# Mutating a nanobody against ribosomal protein bL21

This site on bacterial large ribosomal subunit protein bL21 mixes exposed backbone, charged side chains and aliphatic residues across strands and loops. A binder has to cover the nonpolar surface while replacing the hydrogen bonds that polar groups lose when water is displaced.

The target sequence: MYAVVVTGGKQYKVAEGDILFVEKLTADVDSTVELDNVLLVGKDNGETVVGKPMVEGAKVTAKVLAQGKAKKVVVFKYKPKKDYRKKQGHRQPYTKIQIEKINA

The starting nanobody: QVQLQESGGGLVQAGGSLRLSCAASGSTLIIYEMGWYRQAPGKEREFVAAITIDGTRTYRDSVKGRFTISRDNAKNTVYLQMNSLKPEDTAVYYCAALYRTYDGYIRYWGQGTQVTVSS

Structure prediction before any mutation:
């Protein structure tokens, strides 16, 4: 069984046990994540439930494994005075999660 | 100036329920995530629950199944329904909002609302 979910403005096709890197979610490691924005569920019997726009009552649960930031590529340096450069290596926040259960 | 206004705190007996609300105002930036932290006397502030603009919810393990977070994006308001309250849930509850900026996020805090659960 799989689901298509939306979080952080992006779609993910997920199955139980999958590990994903998603847009930042505020939580400690081992916190529970509930993904209620489910577009589609593919069942093991071959049936597909398609949302209009969301599948009502469907939910995907996950666990937070880690918090992090992706390394930002600095493609251009301005001509700055040295004492104002405080944002070198700015990184985009992400949250690593593991899918536990698809409730459809 | 961003402001977060909490309401709904109070005194309740163990096993009871409360619903917290927090409304954000003072900016046109998108609020990516709203949530709740709490701080009991003599303890560090701890994460309770959060919800993103997409409806992704995250809960501290000890409140899972008892607390439900929800959000009204049109009103920039977050709610925390707290059921089956226990004395250990006694704390000042702080609203937090994570605003999306062009290069990241900025977090703002409310002033807090007291929740007291008597045995």
């Amino acid at each position: 069984m799989y689901a298509v979910v939306v979080t952080g403005g992006k779609q993910y096709k997920v199955a139980e046990g999958d590990i994903l890197f998603v847009e930042k979610l505020t939580a400690d490691v081992d916190s529970t994540v509930e993904l209620d924005n489910v577009l589609l569920v593919g069942k093991d019997n071959g049936e597909t439930v398609v949302g209009k726009p969301m599948v009502e009552g469907a939910k995907v649960t996950a666990k937070v494994l880690a918090q992090g930031k992706a390394k930002k590529v600095v493609v251009f340096k301005y001509k700055p005075k040295k004492d104002y450069r405080k944002k070198q290596g700015h990184r985009q926040p992400y949250t690593k999660i593991q899918i536990e259960k698809i409730n459809a | 100036q961003v402001q977060l206004q909490e309401s709904g705190g109070g005194l309740v007996q163990a096993g009871g329920s409360l619903r917290l609300s927090c409304a954000a105002s003072g900016s046109t930036l998108i609020i990516y995530e709203m949530g709740w932290y709490r701080q009991a006397p003599g303890k560090e502030r701890e994460f309770v629950a959060a919800i993103t603009i997409d409806g992704t919810r995250t809960y501290r393990d000890s409140v899972k199944g008892r607390f439900t977070i929800s959000r009204d994006n049109a009103k920039n308001t977050v709610y925390l329904q707290m059921n089956s309250l226990k004395p250990e849930d006694t704390a000042v509850y702080y609203c937090a909002a994570l605003y999306r900026t062009y290069d990241g996020y900025i977090r703002y805090w409310g002033q807090g609302t007291q929740v007291t659960v008597s045995s």

All structures and binding effects here are predicted, and nothing is measured. Numbering runs sequentially along each chain, without an antibody scheme. Each candidate is made from and compared with the template, the best design so far.

## E33->D

In CDR1, E33 lies against target T26 and hydrogen bonds to its side chain and backbone. The aspartate candidate is far inferior by the score and has no reliable pose. Charge is conserved, so the likely problem is shorter reach.

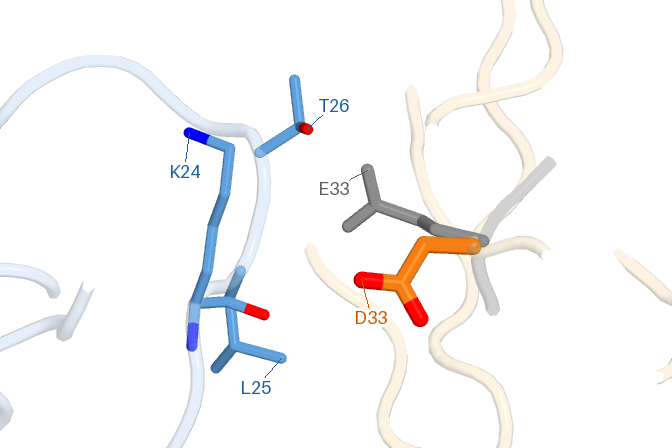
E33->D on the template's pose near target K24, L25 and T26, with the old side chain gray, the new one orange and target residues blue. Dashes in these pictures mark polar contacts in a single prediction; the description keeps to bonds found in a majority of the models.

## T52->Y/L98->Y

T52 in CDR2 grazes target L25, while L98 in CDR3 rests on target K24. By the score, the pair is inferior. No dependable pose emerges; either tyrosine might crowd the loop, but their effects cannot be separated.

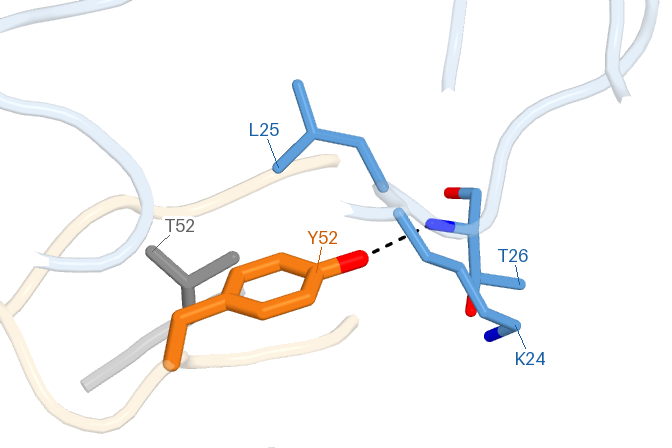
T52->Y beside target K24, L25 and T26.

## T58->Q

T58 in CDR2 sits against target A27. Glutamine leaves the score essentially level, and the template stays. The nanobody adopts a different pose, with its Q58 against target G46, so this says little about glutamine's fit at the original site.

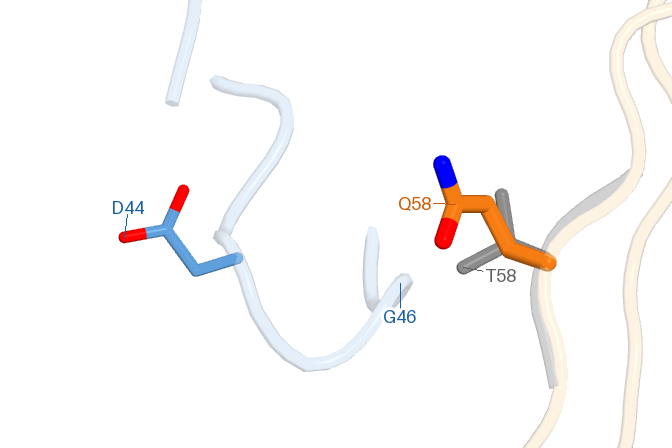
T58->Q near target D44 and G46, with the template laid onto the new pose.

## D54->F

D54 in CDR2 contacts target T7 and G8 and hydrogen bonds to the backbone of target G8 and G9. Phenylalanine is inferior by the score, and its placement is uncertain. The glycine loop probably needs a polar partner, which a phenyl ring cannot provide.

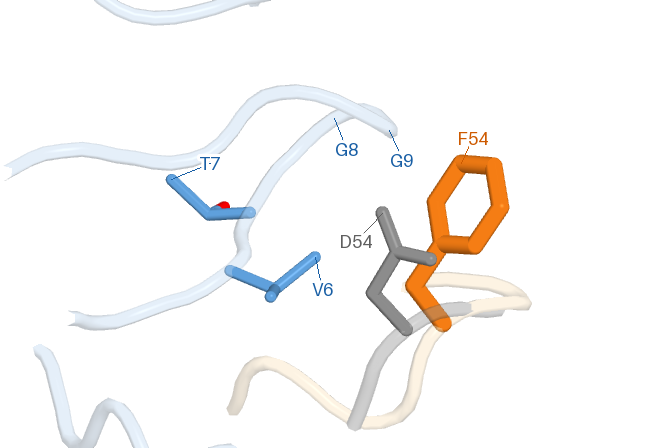
D54->F beside target V6, T7, G8 and G9.

## G55->E/Y105->I

G55 in CDR2 brushes target E34 and D36. Y105 in CDR3 hydrogen bonds to target E23 and leans on target K24 and P93. The score makes this candidate far inferior, and the pose is unresolved. Added negative charge beside target acids could be responsible, as could loss of the phenol.

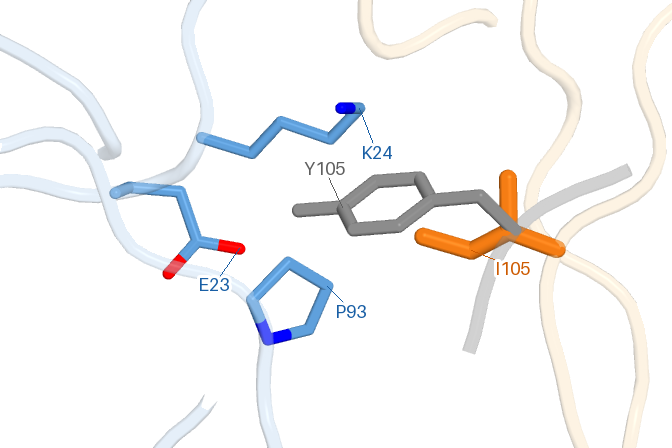
Y105->I on the template's pose, with target E23, K24 and P93.

## E33->L

Leucine replaces the binder glutamate that hydrogen bonds to target T26. The result is far inferior by the score, with no trustworthy pose. Nonpolar contact apparently cannot substitute for the carboxylate's hydrogen bonds.

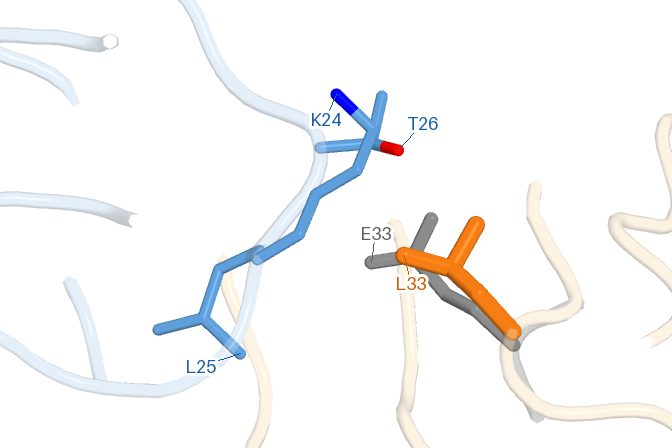
E33->L on the template's pose, with target K24, L25 and T26.

## R107->L

R107 in CDR3 hydrogen bonds to target T26 but lies near the like charge of target K24. Leucine proves far inferior by the score and cannot be placed reliably. The polar contact plausibly matters more than any relief from repulsion.

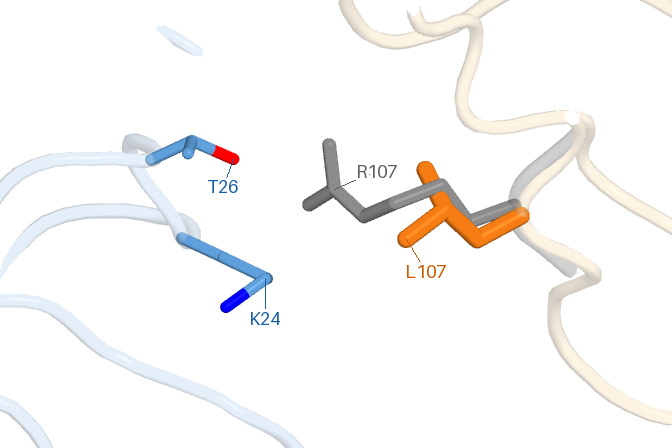
R107->L on the template's pose, with target K24 and T26.

## D54->S/R57->G

Binder D54 engages the target's glycine loop. R57, also in CDR2, pairs backbone to backbone with target E34 and forms a salt bridge with target D36. Together the mutations are far inferior by the score, leaving the pose uncertain. Both charged groups disappear and glycine may loosen the paired backbone, though neither mutation is isolated here.

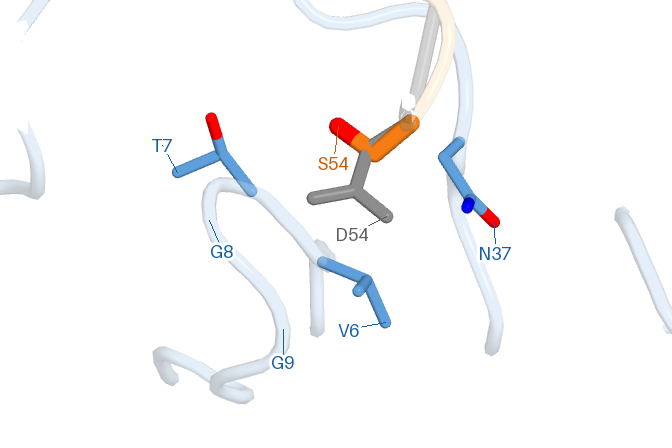
D54->S on the template's pose, with target V6 through G9 and N37.

## D54->P

Proline replaces the binder aspartate that bonds to the backbone of target G8 and G9. This candidate is inferior by the score and lacks a convincing pose. Like phenylalanine, proline has no side-chain hydrogen bonding group, and it may also distort CDR2.

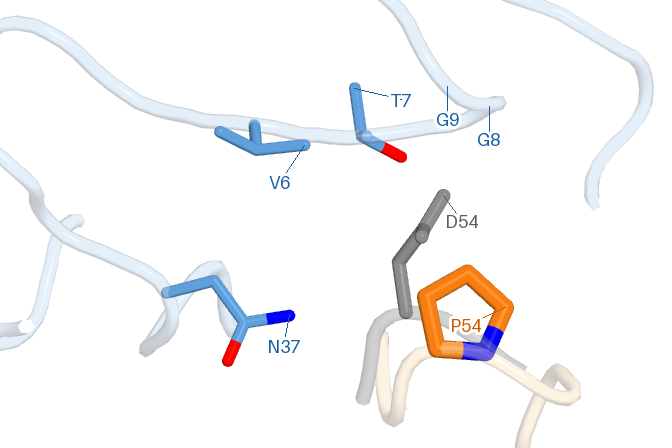
D54->P beside target V6 through G9 and N37.

## E33->R

This mutation reverses the charge of binder E33, the partner of target T26. By the score it is far inferior, and no clear pose forms. Arginine is a donor where the loop seems to need an acceptor, and target K24 may repel it.

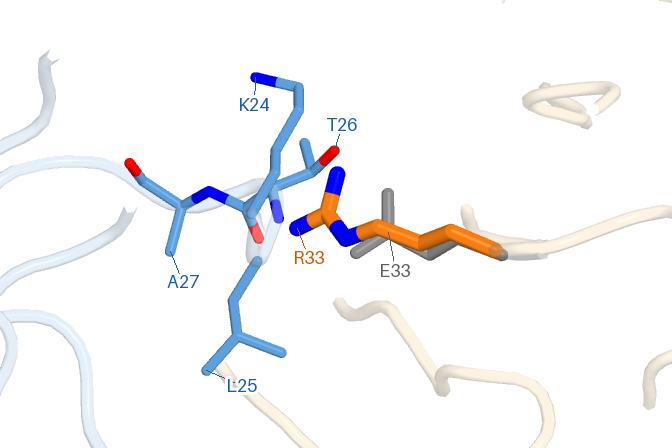
E33->R on the template's pose, with target K24 through A27.

## R57->E

Binder R57 runs alongside target E34 and pairs its charge with target D36. Glutamate comes out far inferior by the score. The pose is undefined, but turning a salt bridge into repulsion is a likely cause.

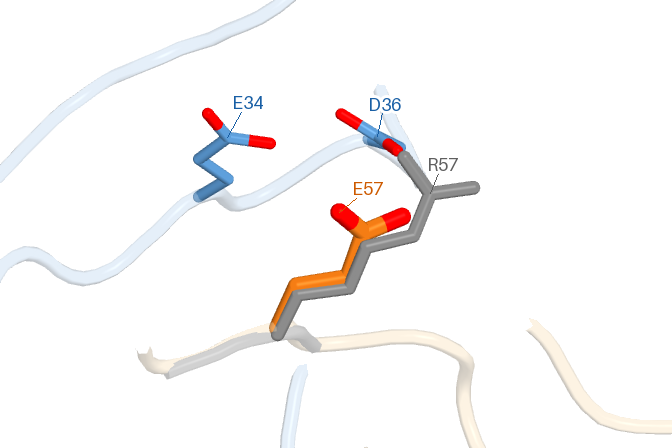
R57->E on the template's pose, with target E34 and D36.

## Y105->W

Binder Y105 covers target K24 and P93 while hydrogen bonding to target E23. The tryptophan candidate is far inferior by the score, without a credible pose. Aromatic character alone seems insufficient; tyrosine's size, its hydroxyl or both may matter.

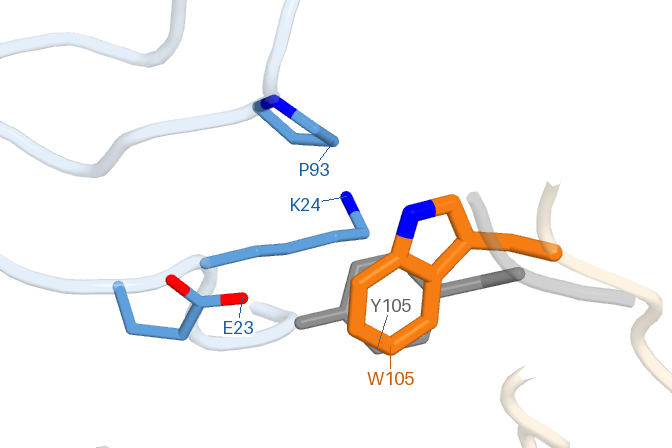
Y105->W on the template's pose, with target E23, K24 and P93.

## T58->V

Binder T58, which touches target A27, exchanges its hydroxyl for a methyl group. The candidate is far superior by the score and becomes the template.

V58 now nestles against target L25 and V33 as well as A27. Valine keeps threonine's branched shape, so it probably fills this hydrophobic patch without the cost of burying a hydroxyl. Elsewhere, binder R100 gains a salt bridge to target E23, while binder D54 loses its packing against target G8 and binder D103 loses its backbone hydrogen bond to target H90.

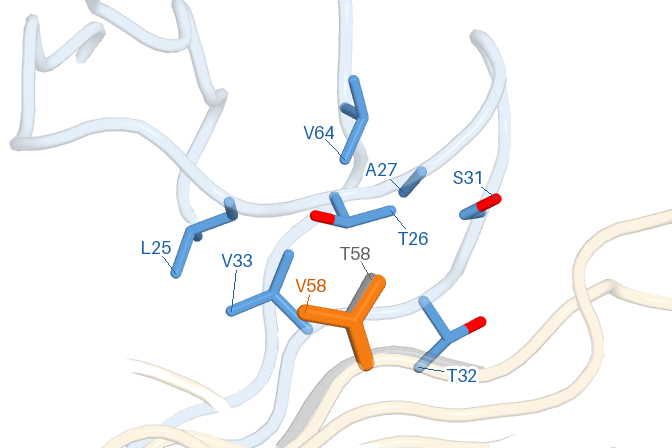
T58->V among target L25, A27, V33 and their neighbours.

## E33->D/R107->Q

Binder E33 and R107 both hydrogen bond to target T26. Against the V58 template, this candidate is far inferior by the score and has no settled pose. The shorter side chains may fail to reach the threonine. E33->D is already costly alone, so the effect of R107->Q remains unknown.

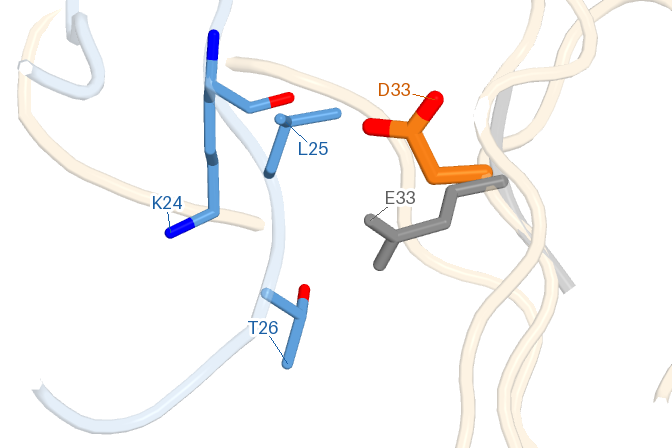
E33->D on the template's pose, with target K24, L25 and T26.

## A50->N

A50 in CDR2 makes only glancing contact with target T26. Asparagine is superior by the score and joins V58 in the template. N50 hydrogen bonds to the backbone of target T26, which probably outweighs the packing lost between binder F47 and target T26 and between binder D103 and target H90.

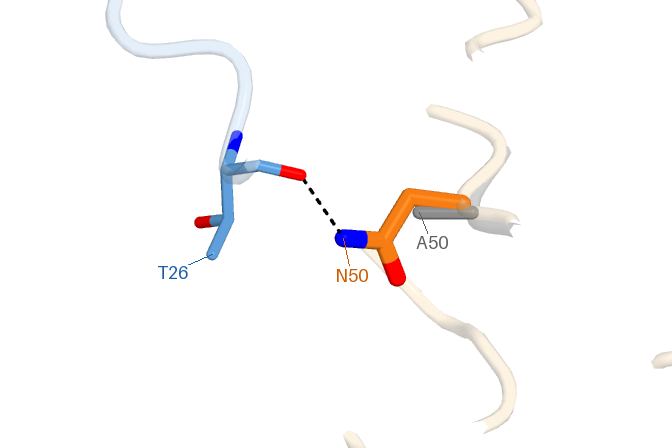
A50->N beside target T26.

## R57->Q

Glutamine removes the charge of binder R57, the partner of target E34 and D36. The score rates it far inferior. The pose changes, and binder Q57 finds no persistent contact with the target. Since a neutral replacement fares poorly, as the acidic one does, the salt bridge itself probably helps hold the strand pairing in place.

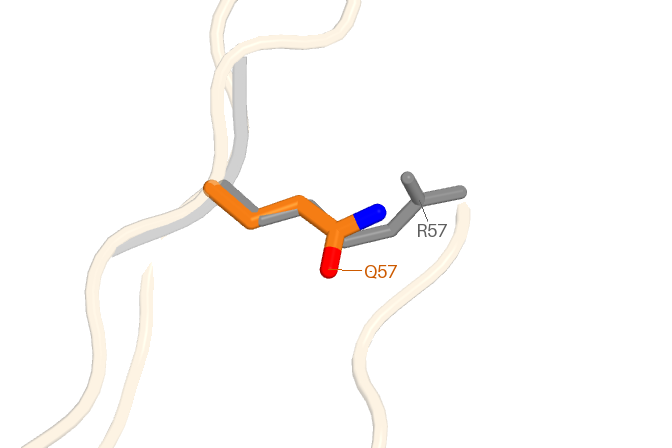
R57->Q, with the template laid onto the new pose.

## Y59->F/G104->D

Y59 in CDR2 pairs its backbone with target T32 and rests against target E34, while G104 in CDR3 skims target H90. This combination is superior by the score, and both mutations are kept. Binder F59 retains the tyrosine's contacts, binder D104 still only grazes target H90, and binder Y105 loses its packing against target E23. These contacts do not explain the gain, and neither mutation can be credited alone.

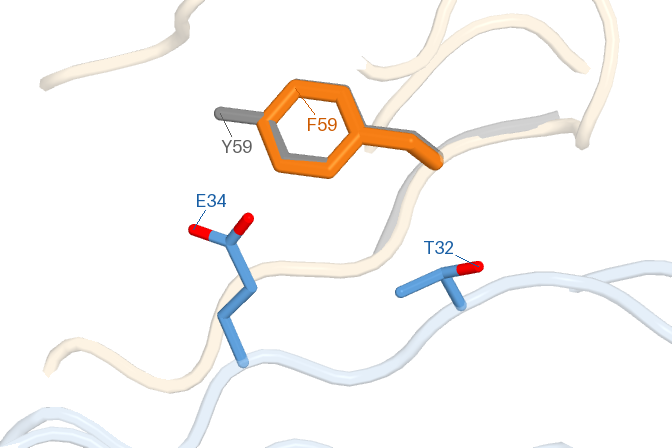
Y59->F beside target T32 and E34.

## A50->N/T58->V/Y59->F/G104->D

The best design carries these mutations. It is far superior to the start by the score, and its interface is predicted with confidence.

Its sequence: QVQLQESGGGLVQAGGSLRLSCAASGSTLIIYEMGWYRQAPGKEREFVANITIDGTRVFRDSVKGRFTISRDNAKNTVYLQMNSLKPEDTAVYYCAALYRTYDDYIRYWGQGTQVTVSS

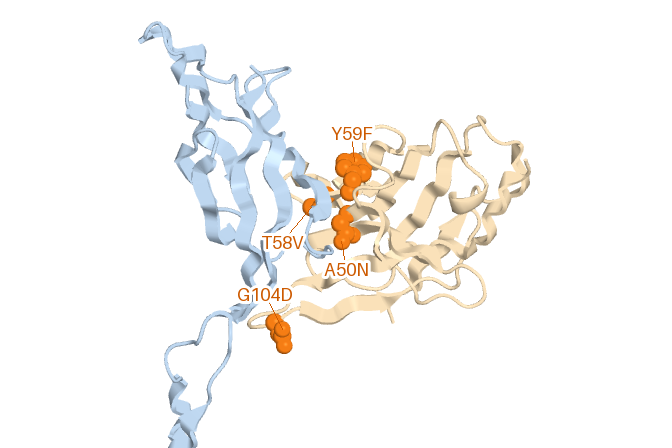
The final complex, with the target pale blue, the binder pale orange and the side chains that differ from the start as orange spheres.

## What this target wants from a binder

The predictions favor precisely placed polar groups around target T26: glutamate at binder position 33, asparagine at 50 and arginine at 107. Beside them, the patch formed by target L25, A27 and V33 favors a compact hydrophobic side chain, valine, at binder position 58.

In the modelled complex, binder residues 57 and 59 pair with the target's strand edge, and arginine at 57 is favored opposite target D36. Aspartate at binder position 54 suits the glycine loop, and tyrosine at 105 suits target E23, K24 and P93. Binder F59 and D104 are supported only as a pair.

On the binder, the predictions argue against shortening E33, neutralizing or reversing the charge of E33 or R57, making D54 or R107 nonpolar, enlarging Y105, or placing tyrosines at both 52 and 98. Better predicted binding comes from keeping the polar anchors and making small changes beside them.